# Side-chain changes in a minibinder against a TerD domain-containing protein

Target, a TerD domain-containing protein: MSVNLVKGQKISLSKEVNGLEKVVVGLGWDAAKKGLFGRTHDIDCDASAIVLSNEDKYMDVIYYGSRRSSDGCILHHGDNLTGDGDGDDEQITVDLKNMPENVGKIVFVVNIYACNARKQDFGMIKNAFIRIVDQSSKNEICRYNLSDNYAGKTAMIFGELYKKNNEWKFNAIGTGTTDKSISELTENYR

Starting minibinder, 66 residues: QPHRYPNSADYPRFQRLVLAVDRGESDGVQEELDAMIEEFAADPLFAADLRKLRRLHQEAMREAAQ

Folding the sequences together gives this model.
């Protein structure tokens, strides 16, 4: 049975699933009908994974333009979701078992593409969530539904996988920011 | 290095191209996108945003031709 997380809650994935090797991080959202005011585009949200060292230093970013980490442990599947019925807009696979020892944290973020030009923000988004799925069993381990008011925010930090005492844990974050691109988001961790 | 990193003065160029693509404009759009991708190749994250806009432009042009 999946654990429903609240903002700021942490969970040990290693204690929830014995022998956990790989997870699928599913991210999803629904667009509100705000694009009718002279803009013709639906809101284009992009999910990314920012990789940090054990000292919280920027190492890498996995996103639509570079979908595989150099070590092969993180794979972005793009926005090409197929018929699973769970409503994920994007999925990122993480190989926890083979993760290099110098990786301490993986931060999952979402930004609105071209948000400034299109005058879009997360006030136009509803039902945002992040969920962690055991890849081998396909069972959902935990889920965090982001319920705060994100009007005026152009990016969101959904949550993070982090290593503590040789255990992989998940932290439900749910913080909105004013970053306008993945480049701006990664600068916060440099 | 291919050319240079973007600064705050370069974002209005990107914003103008987003609006041009969103309006379905074609004159010079592909050429400007190609030039900017080369100009900013030293910043792979900004270059990727430009490549995404180029894909969107090409999709819009294909739809307009139908």
């Amino acid at each position: 049975m999946s654990v429903n997380l609240v903002k700021g809650q942490k969970i040990s994935l290693s204690k929830e699933v014995n022998g956990l090797e790989k997870v699928v991080v599913g991210l999803g959202w629904d667009a509100a009908k705000k694009g009718l005011f002279g803009r013709t585009h639906d809101i284009d949200c992009d999910a990314s994974a920012i990789v940090l060292s054990n000292e919280d230093k920027y190492m890498d970013v996995i996103y639509y333009g570079s979908r595989r980490s150099s070590d092969g442990c993180i794979l972005h599947h793009g926005d090409n979701l197929t018929g699973d019925g769970d409503g994920d807009d994007e999925q990122i696979t993480v190989d926890l078992k083979n993760m290099p020892e110098n990786v301490g944290k993986i931060v999952f973020v979402v930004n609105i593409y071209a948000c400034n030009a299109r005058k879009q923000d997360f006030g136009m988004i509803k039902n945002a969530f992040i969920r962690i799925v055991d890849q081998s069993s396909k069972n959902e381990i935990c889920r965090y539904n982001l319920s705060d008011n994100y009007a005026g925010k152009t990016a969101m930090i959904f949550g993070e996988l982090y290593k503590k005492n040789n255990e992989w844990k998940f932290n439900a974050i749910g913080t909105g920011t004013t970053d306008k691109s993945i480049s701006e988001l990664t600068e916060n961790y440099r | 290095q291919p050319h240079r990193y973007p600064n705050s003065a370069d974002y209005p160029r990107f914003q103008r191209l987003v609006l041009a693509v969103d309006r379905g404009e074609s004159d010079g759009v592909q050429e400007e996108l190609d030039a900017m991708i080369e100009e900013f190749a030293a910043d792979p994250l900004f270059a990727a945003d430009l490549r995404k806009l180029r894909r969107l432009h090409q999709e819009a042009m294909r739809e307009a031709a139908q």

The modelled site combined target loops bearing His41, Asp44, Tyr63, Tyr64, Tyr113 and Ala114 with strand residues such as Asp46 and helical stretches around Arg118 and Ser183. The binder faced it with helix 1 (including positions 14–22) and helix 3 (including positions 44–56). All structures and binding effects were computed, not measured. Each variant was built on, and compared with, the best design so far, termed the working design.

## 1. F14I + D22E

F14I + D22E was predicted to be strongly deleterious. In helix 1, Phe14 had rested against target Tyr113, while Asp22 had hydrogen-bonded to target His41 and formed a salt bridge with Arg118. The variant could not be placed reliably, so losing the ring and lengthening the acid both remained possible causes.

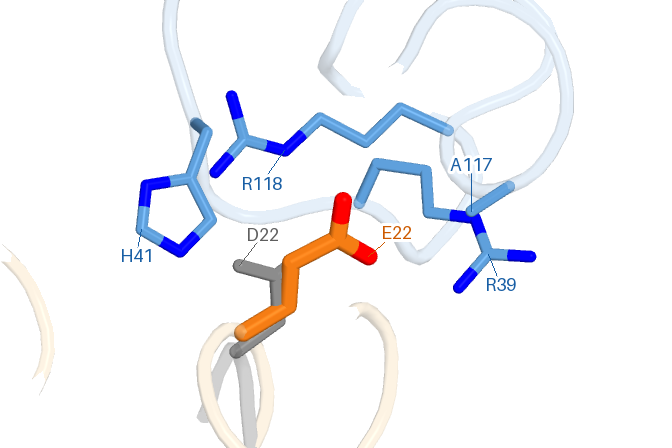
D22E on the earlier design's pose, with the old side chain gray, the new one orange, and target residues including His41 and Arg118 blue. The close-ups each come from a single predicted structure, whose polar contacts are dashed; the text follows the consensus of the predictions, so the two can differ.

## 2. P44D + L56M

The model rated P44D + L56M deleterious. Both helix 3 residues had been peripheral, Pro44 grazing target Tyr63 and Leu56 grazing target Tyr113 and Arg118. These slight contacts did not explain the result, and no dependable pose emerged.

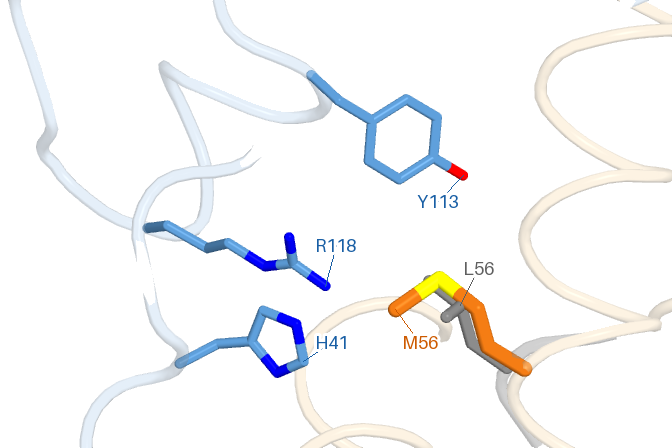
L56M beside target His41, Tyr113 and Arg118.

## 3. Q15D + L19M

Q15D + L19M was also predicted to be deleterious, with an uncertain binding mode. Binder Gln15 had lain against target Ala117, which Leu19 only brushed. The shorter aspartate may have covered that alanine less well, although the methionine could equally have contributed.

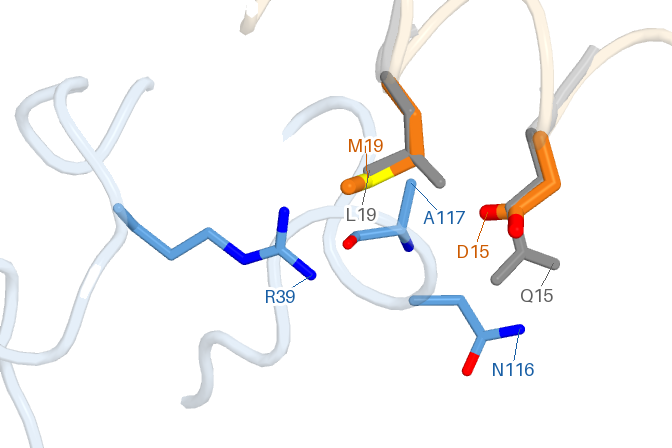
Q15D + L19M on the earlier design's pose, near target Asn116 and Ala117.

## 4. D22E + K52R

For D22E + K52R, the prediction was deleterious. Binder Lys52 had paired with target Asp44 and Asp46 while lying against Tyr64 and Tyr113, and binder Asp22 had paired with target Arg118. Both charges were conserved, suggesting that side-chain size or shape mattered, but no reliable pose showed where.

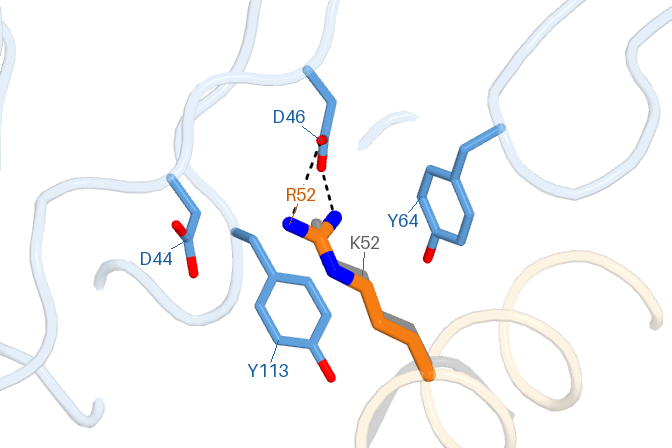
K52R among target Asp44, Asp46, Tyr64 and Tyr113.

## 5. L53V + R55Y

A deleterious effect was predicted for L53V + R55Y, which yielded no trustworthy pose. Binder Leu53 had shared a backbone hydrogen bond with target Tyr113, whereas Arg55 had no persistent target contact. Valine, being β-branched, suits helices less well than leucine and may have disturbed that bond.

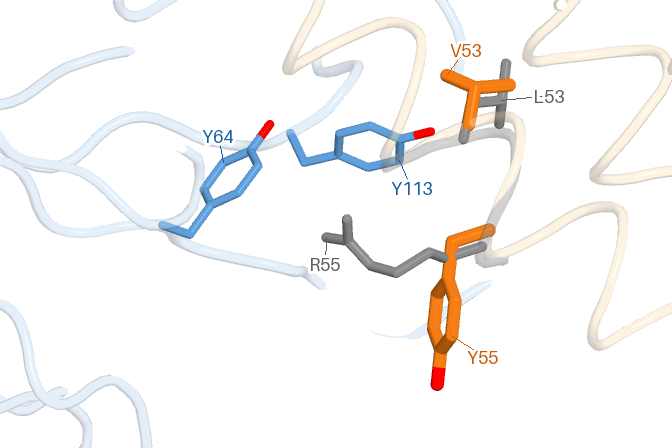
L53V + R55Y with target Tyr64 and Tyr113.

## 6. D22F + D49L

D22F + D49L was predicted to be strongly deleterious, leaving the pose unresolved. Besides removing binder Asp22, it replaced Asp49 in helix 3, which had hydrogen-bonded to target Tyr64 and, through backbone, Tyr113. Hydrophobic side chains cannot form salt bridges or conventional hydrogen bonds, a plausible cost at both positions.

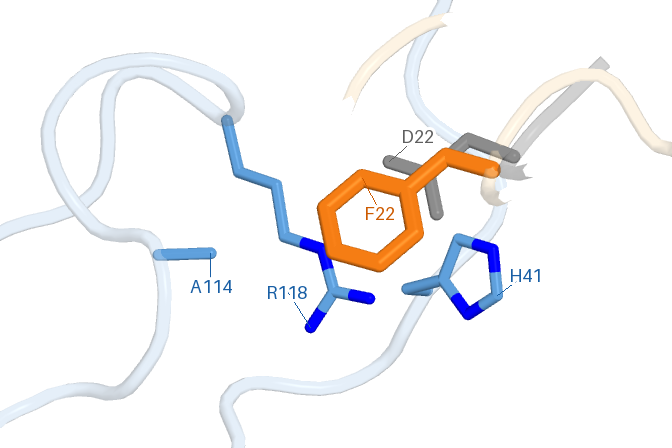
D22F on the earlier design's pose, near target His41 and Arg118.

## 7. Q15S + K52E

The computed effect of Q15S + K52E was strongly deleterious, and no reliable complex was obtained. Serine offered target Ala117 less surface than glutamine had. More conspicuously, glutamate put a negative charge where binder Lys52 had bridged target Asp44 and Asp46, probably exchanging attraction for repulsion.

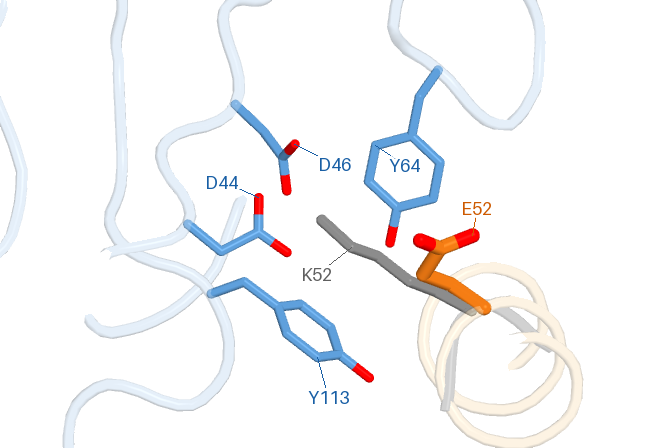
K52E on the earlier design's pose, facing target Asp44 and Asp46.

## 8. L56E + A65Q

L56E + A65Q was predicted to be strongly beneficial and became the working design. Where binder Leu56 had scarcely reached the target, Glu56 formed a salt bridge with target Arg118, despite lying near the like-charged target Asp44. Binder position 65 made no lasting contact before or after, so the new bridge was the likelier cause. Elsewhere, binder Phe14 gained packing against target Ala114, and binder Asp22 lost its packing against target His41.

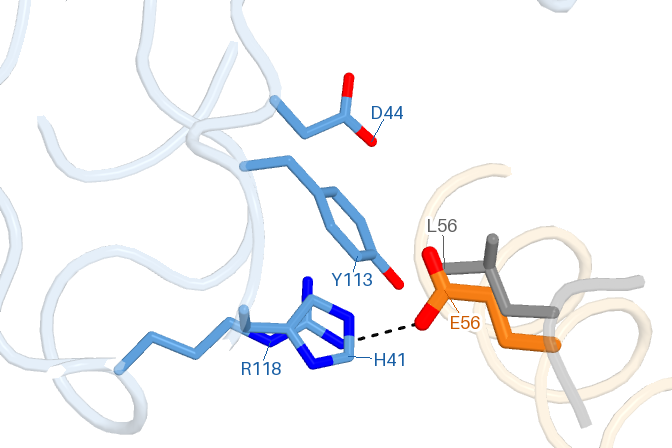
L56E with target His41, Asp44, Tyr113 and Arg118.

## 9. D22E + D49E

Lengthening two acids, D22E + D49E, was predicted to be deleterious. Binder Glu22 kept the salt bridge to target Arg118 and packed against it. Glu49 retained the contacts with target Tyr113 but lost the hydrogen bond to Tyr64. Binder Leu45 also lost contact with target Val61, and binder Ala48 a backbone hydrogen bond with target Tyr64, suggesting a small shift of helix 3.

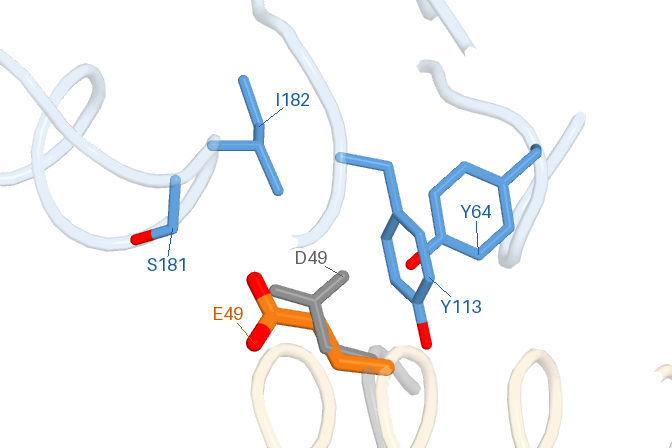
D49E near target Tyr64, Tyr113 and Ser181.

## 10. Q15E + A48S

Q15E + A48S was carried forward, its predicted effect being beneficial. Binder Glu15 stayed against target Ala117 and added a hydrogen bond to Asn116. In helix 3, Ser48 preserved the alanine's contacts, while adding a hydrogen bond to target Tyr63 and packing against Tyr64. Binder Asp22 regained its contacts with target His41, and binder Asp49 gained a backbone hydrogen bond with target Tyr64. Both changes added polar contacts with little extra bulk, and either could have helped.

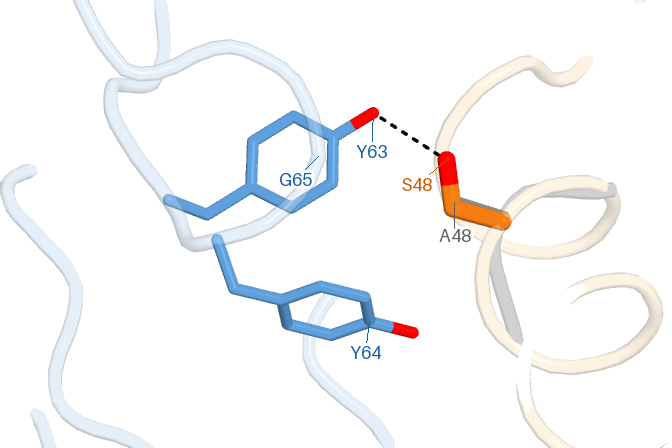
A48S beside target Tyr63, Tyr64 and Gly65.

## 11. E15T + L19Y

The model judged E15T + L19Y strongly deleterious and gave no dependable pose. Binder Glu15 and Leu19 had both lain against target Ala117. Threonine may have been too short to preserve the bond to target Asn116, or tyrosine too large for the leucine's place.

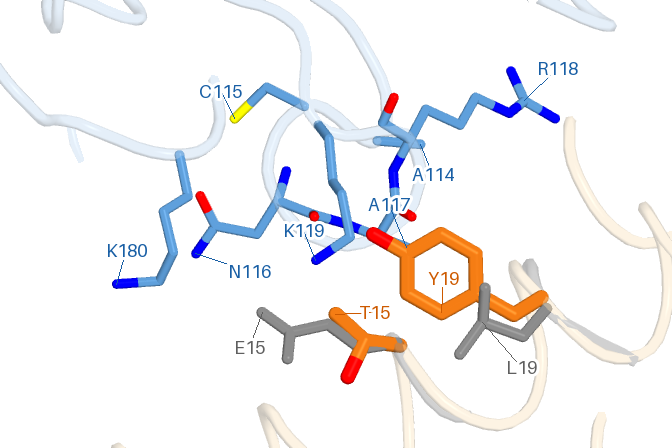
E15T + L19Y on the earlier design's pose, around target Asn116, Ala117 and Arg118.

## 12. E15Q + K52L

E15Q + K52L was predicted to be strongly deleterious, and its placement was uncertain. Glutamine, the original residue at binder position 15, had already been compatible with a defined interface. Suspicion therefore fell mainly on Leu52, which might pack against the target tyrosines but could not pair with target Asp44 and Asp46.

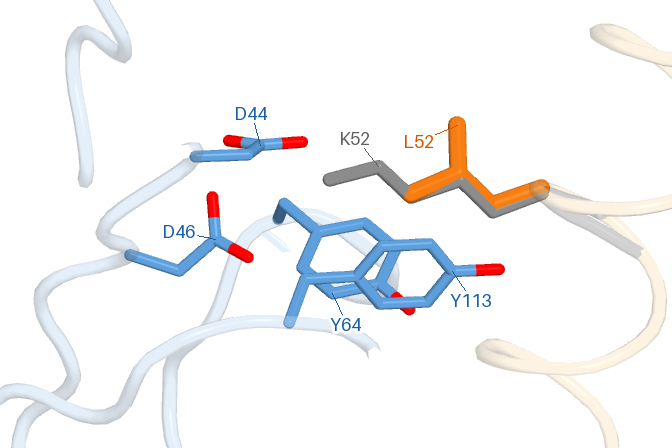
K52L among target Asp44, Asp46, Tyr64 and Tyr113.

## 13. V18F + D49F

Introducing two rings, V18F + D49F, had a strongly deleterious predicted effect. Binder Val18 had nestled against target Ala114, Ala117 and Arg118, while Asp49 had hydrogen-bonded with target Tyr64 and Tyr113. Crowding at either position, or loss of the carboxylate, could explain why no credible pose was found.

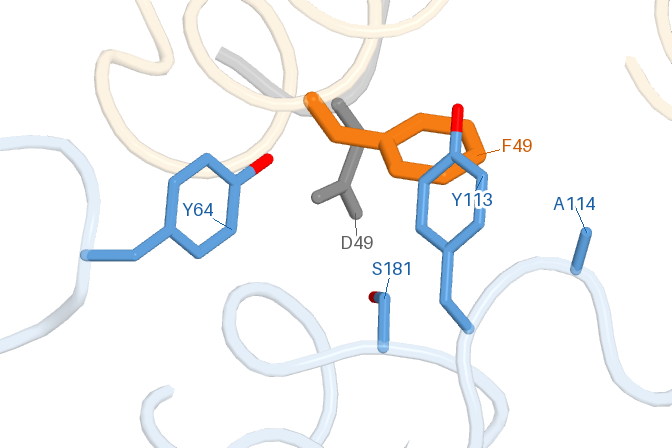
D49F on the earlier design's pose, near target Tyr64 and Tyr113.

## 14. Y11Q + D49E

Y11Q + D49E was predicted to be beneficial and became the working design. In helix 1, Gln11 gave up the tyrosine's packing against target Lys180. Glu49 kept the contacts with target Tyr113 but lost the bonds to Tyr64, and binder Leu45 lost contact with target Ile182. These losses did not explain the gain. Since D49E had also appeared in variant 9, its effect may have depended on the accompanying changes, or been outweighed by them.

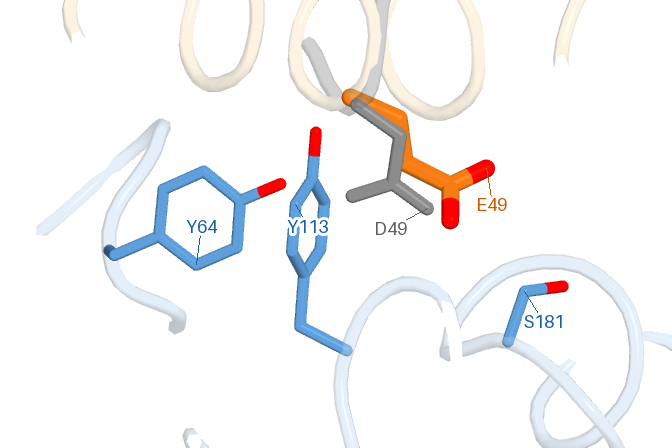
D49E beside target Tyr64, Tyr113 and Ser181.

## 15. E49M + L53M

For E49M + L53M, the prediction was strongly deleterious, without a settled pose. Binder Glu49 and Leu53 had each shared a backbone hydrogen bond with target Tyr113. Methionine retains a backbone's bonding groups, so the lost charge or altered packing may have unsettled this region.

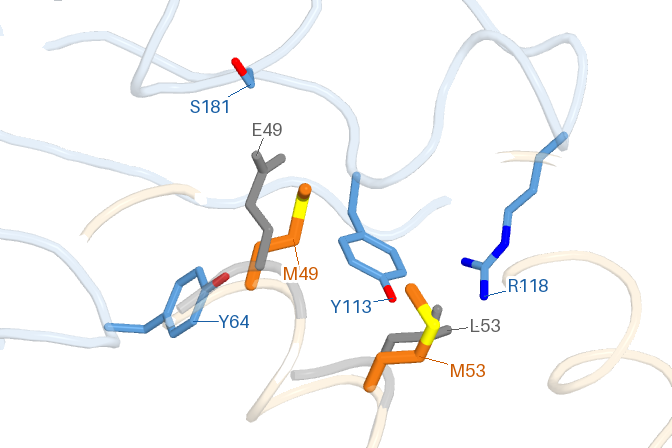
E49M + L53M with target Tyr64, Tyr113 and Arg118.

## 16. F14I + P44V

F14I + P44V was predicted to be strongly deleterious and could not be positioned reliably. Binder Phe14 had covered target Tyr113 and Ala114, and Pro44 had shared a backbone hydrogen bond with target Tyr63. As in variant 1, isoleucine may have substituted poorly for a flat ring, though removing proline could also have altered helix 3.

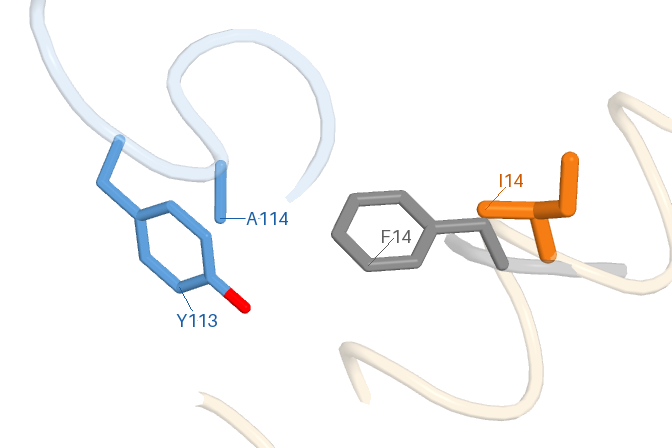
F14I on the earlier design's pose, against target Tyr113 and Ala114.

## 17. E15Y + L19F

The computed outcome of E15Y + L19F was strongly deleterious, with the binding mode undetermined. Binder Glu15 had hydrogen-bonded to target Asn116 and, like Leu19, packed against Ala117. Two rings one helical turn apart may have overcrowded this patch.

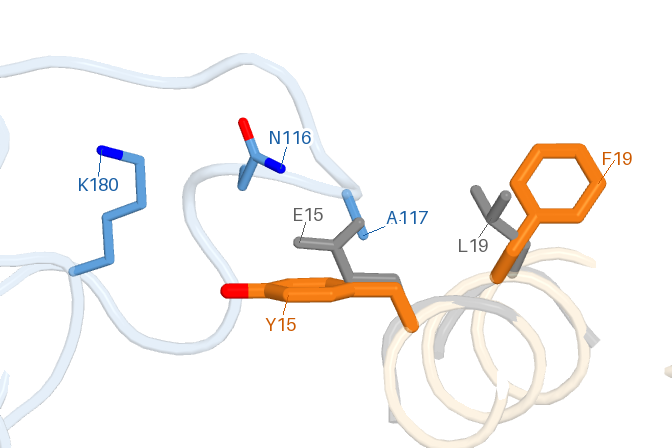
E15Y + L19F on the earlier design's pose, near target Asn116, Ala117 and Lys180.

## The resulting design and the target's preferences

The best design overall was variant 14: QPHRYPNSADQPRFERLVLAVDRGESDGVQEELDAMIEEFAADPLFASELRKLRREHQEAMREAQQ

It carried Y11Q + Q15E + A48S + D49E + L56E + A65Q. Its predicted binding was much better than that of the starting design, and its interface was modelled with confidence.

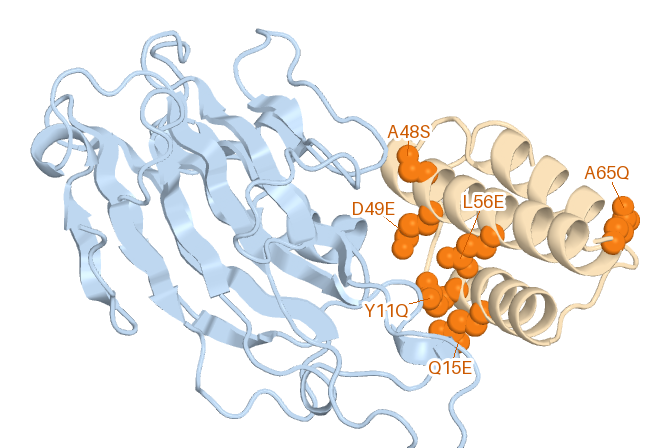
The final complex, with the target pale blue, the binder pale orange and the side chains that differ from the start as orange spheres.

Because changes were always paired, preferences at single positions remained inferences. The predictions favored complementary charges: binder Lys52 between target Asp44 and Asp46, and binder Asp22 and Glu56 against target Arg118. Around these, they favored binder Phe14 on target Tyr113 and Ala114, compact Val18 and Leu19 against target Ala117, and binder Leu45, never varied, on target Tyr63, Ser183 and Thr186. Hydrogen bonds linked binder Glu15 to target Asn116, binder Pro44 and Ser48 to target Tyr63, and binder Leu53 and an acid at position 49 to target Tyr113.

The predictions argued against replacing binder Lys52, even with arginine, or Asp22, even with glutamate. They likewise disfavored isoleucine at binder position 14, short or aromatic residues at 15, rings at 18 or 19, hydrophobic residues at 49, and valine or methionine at 53. Overall, they favored keeping the existing hydrophobic packing and adding polar partners of suitable length around it.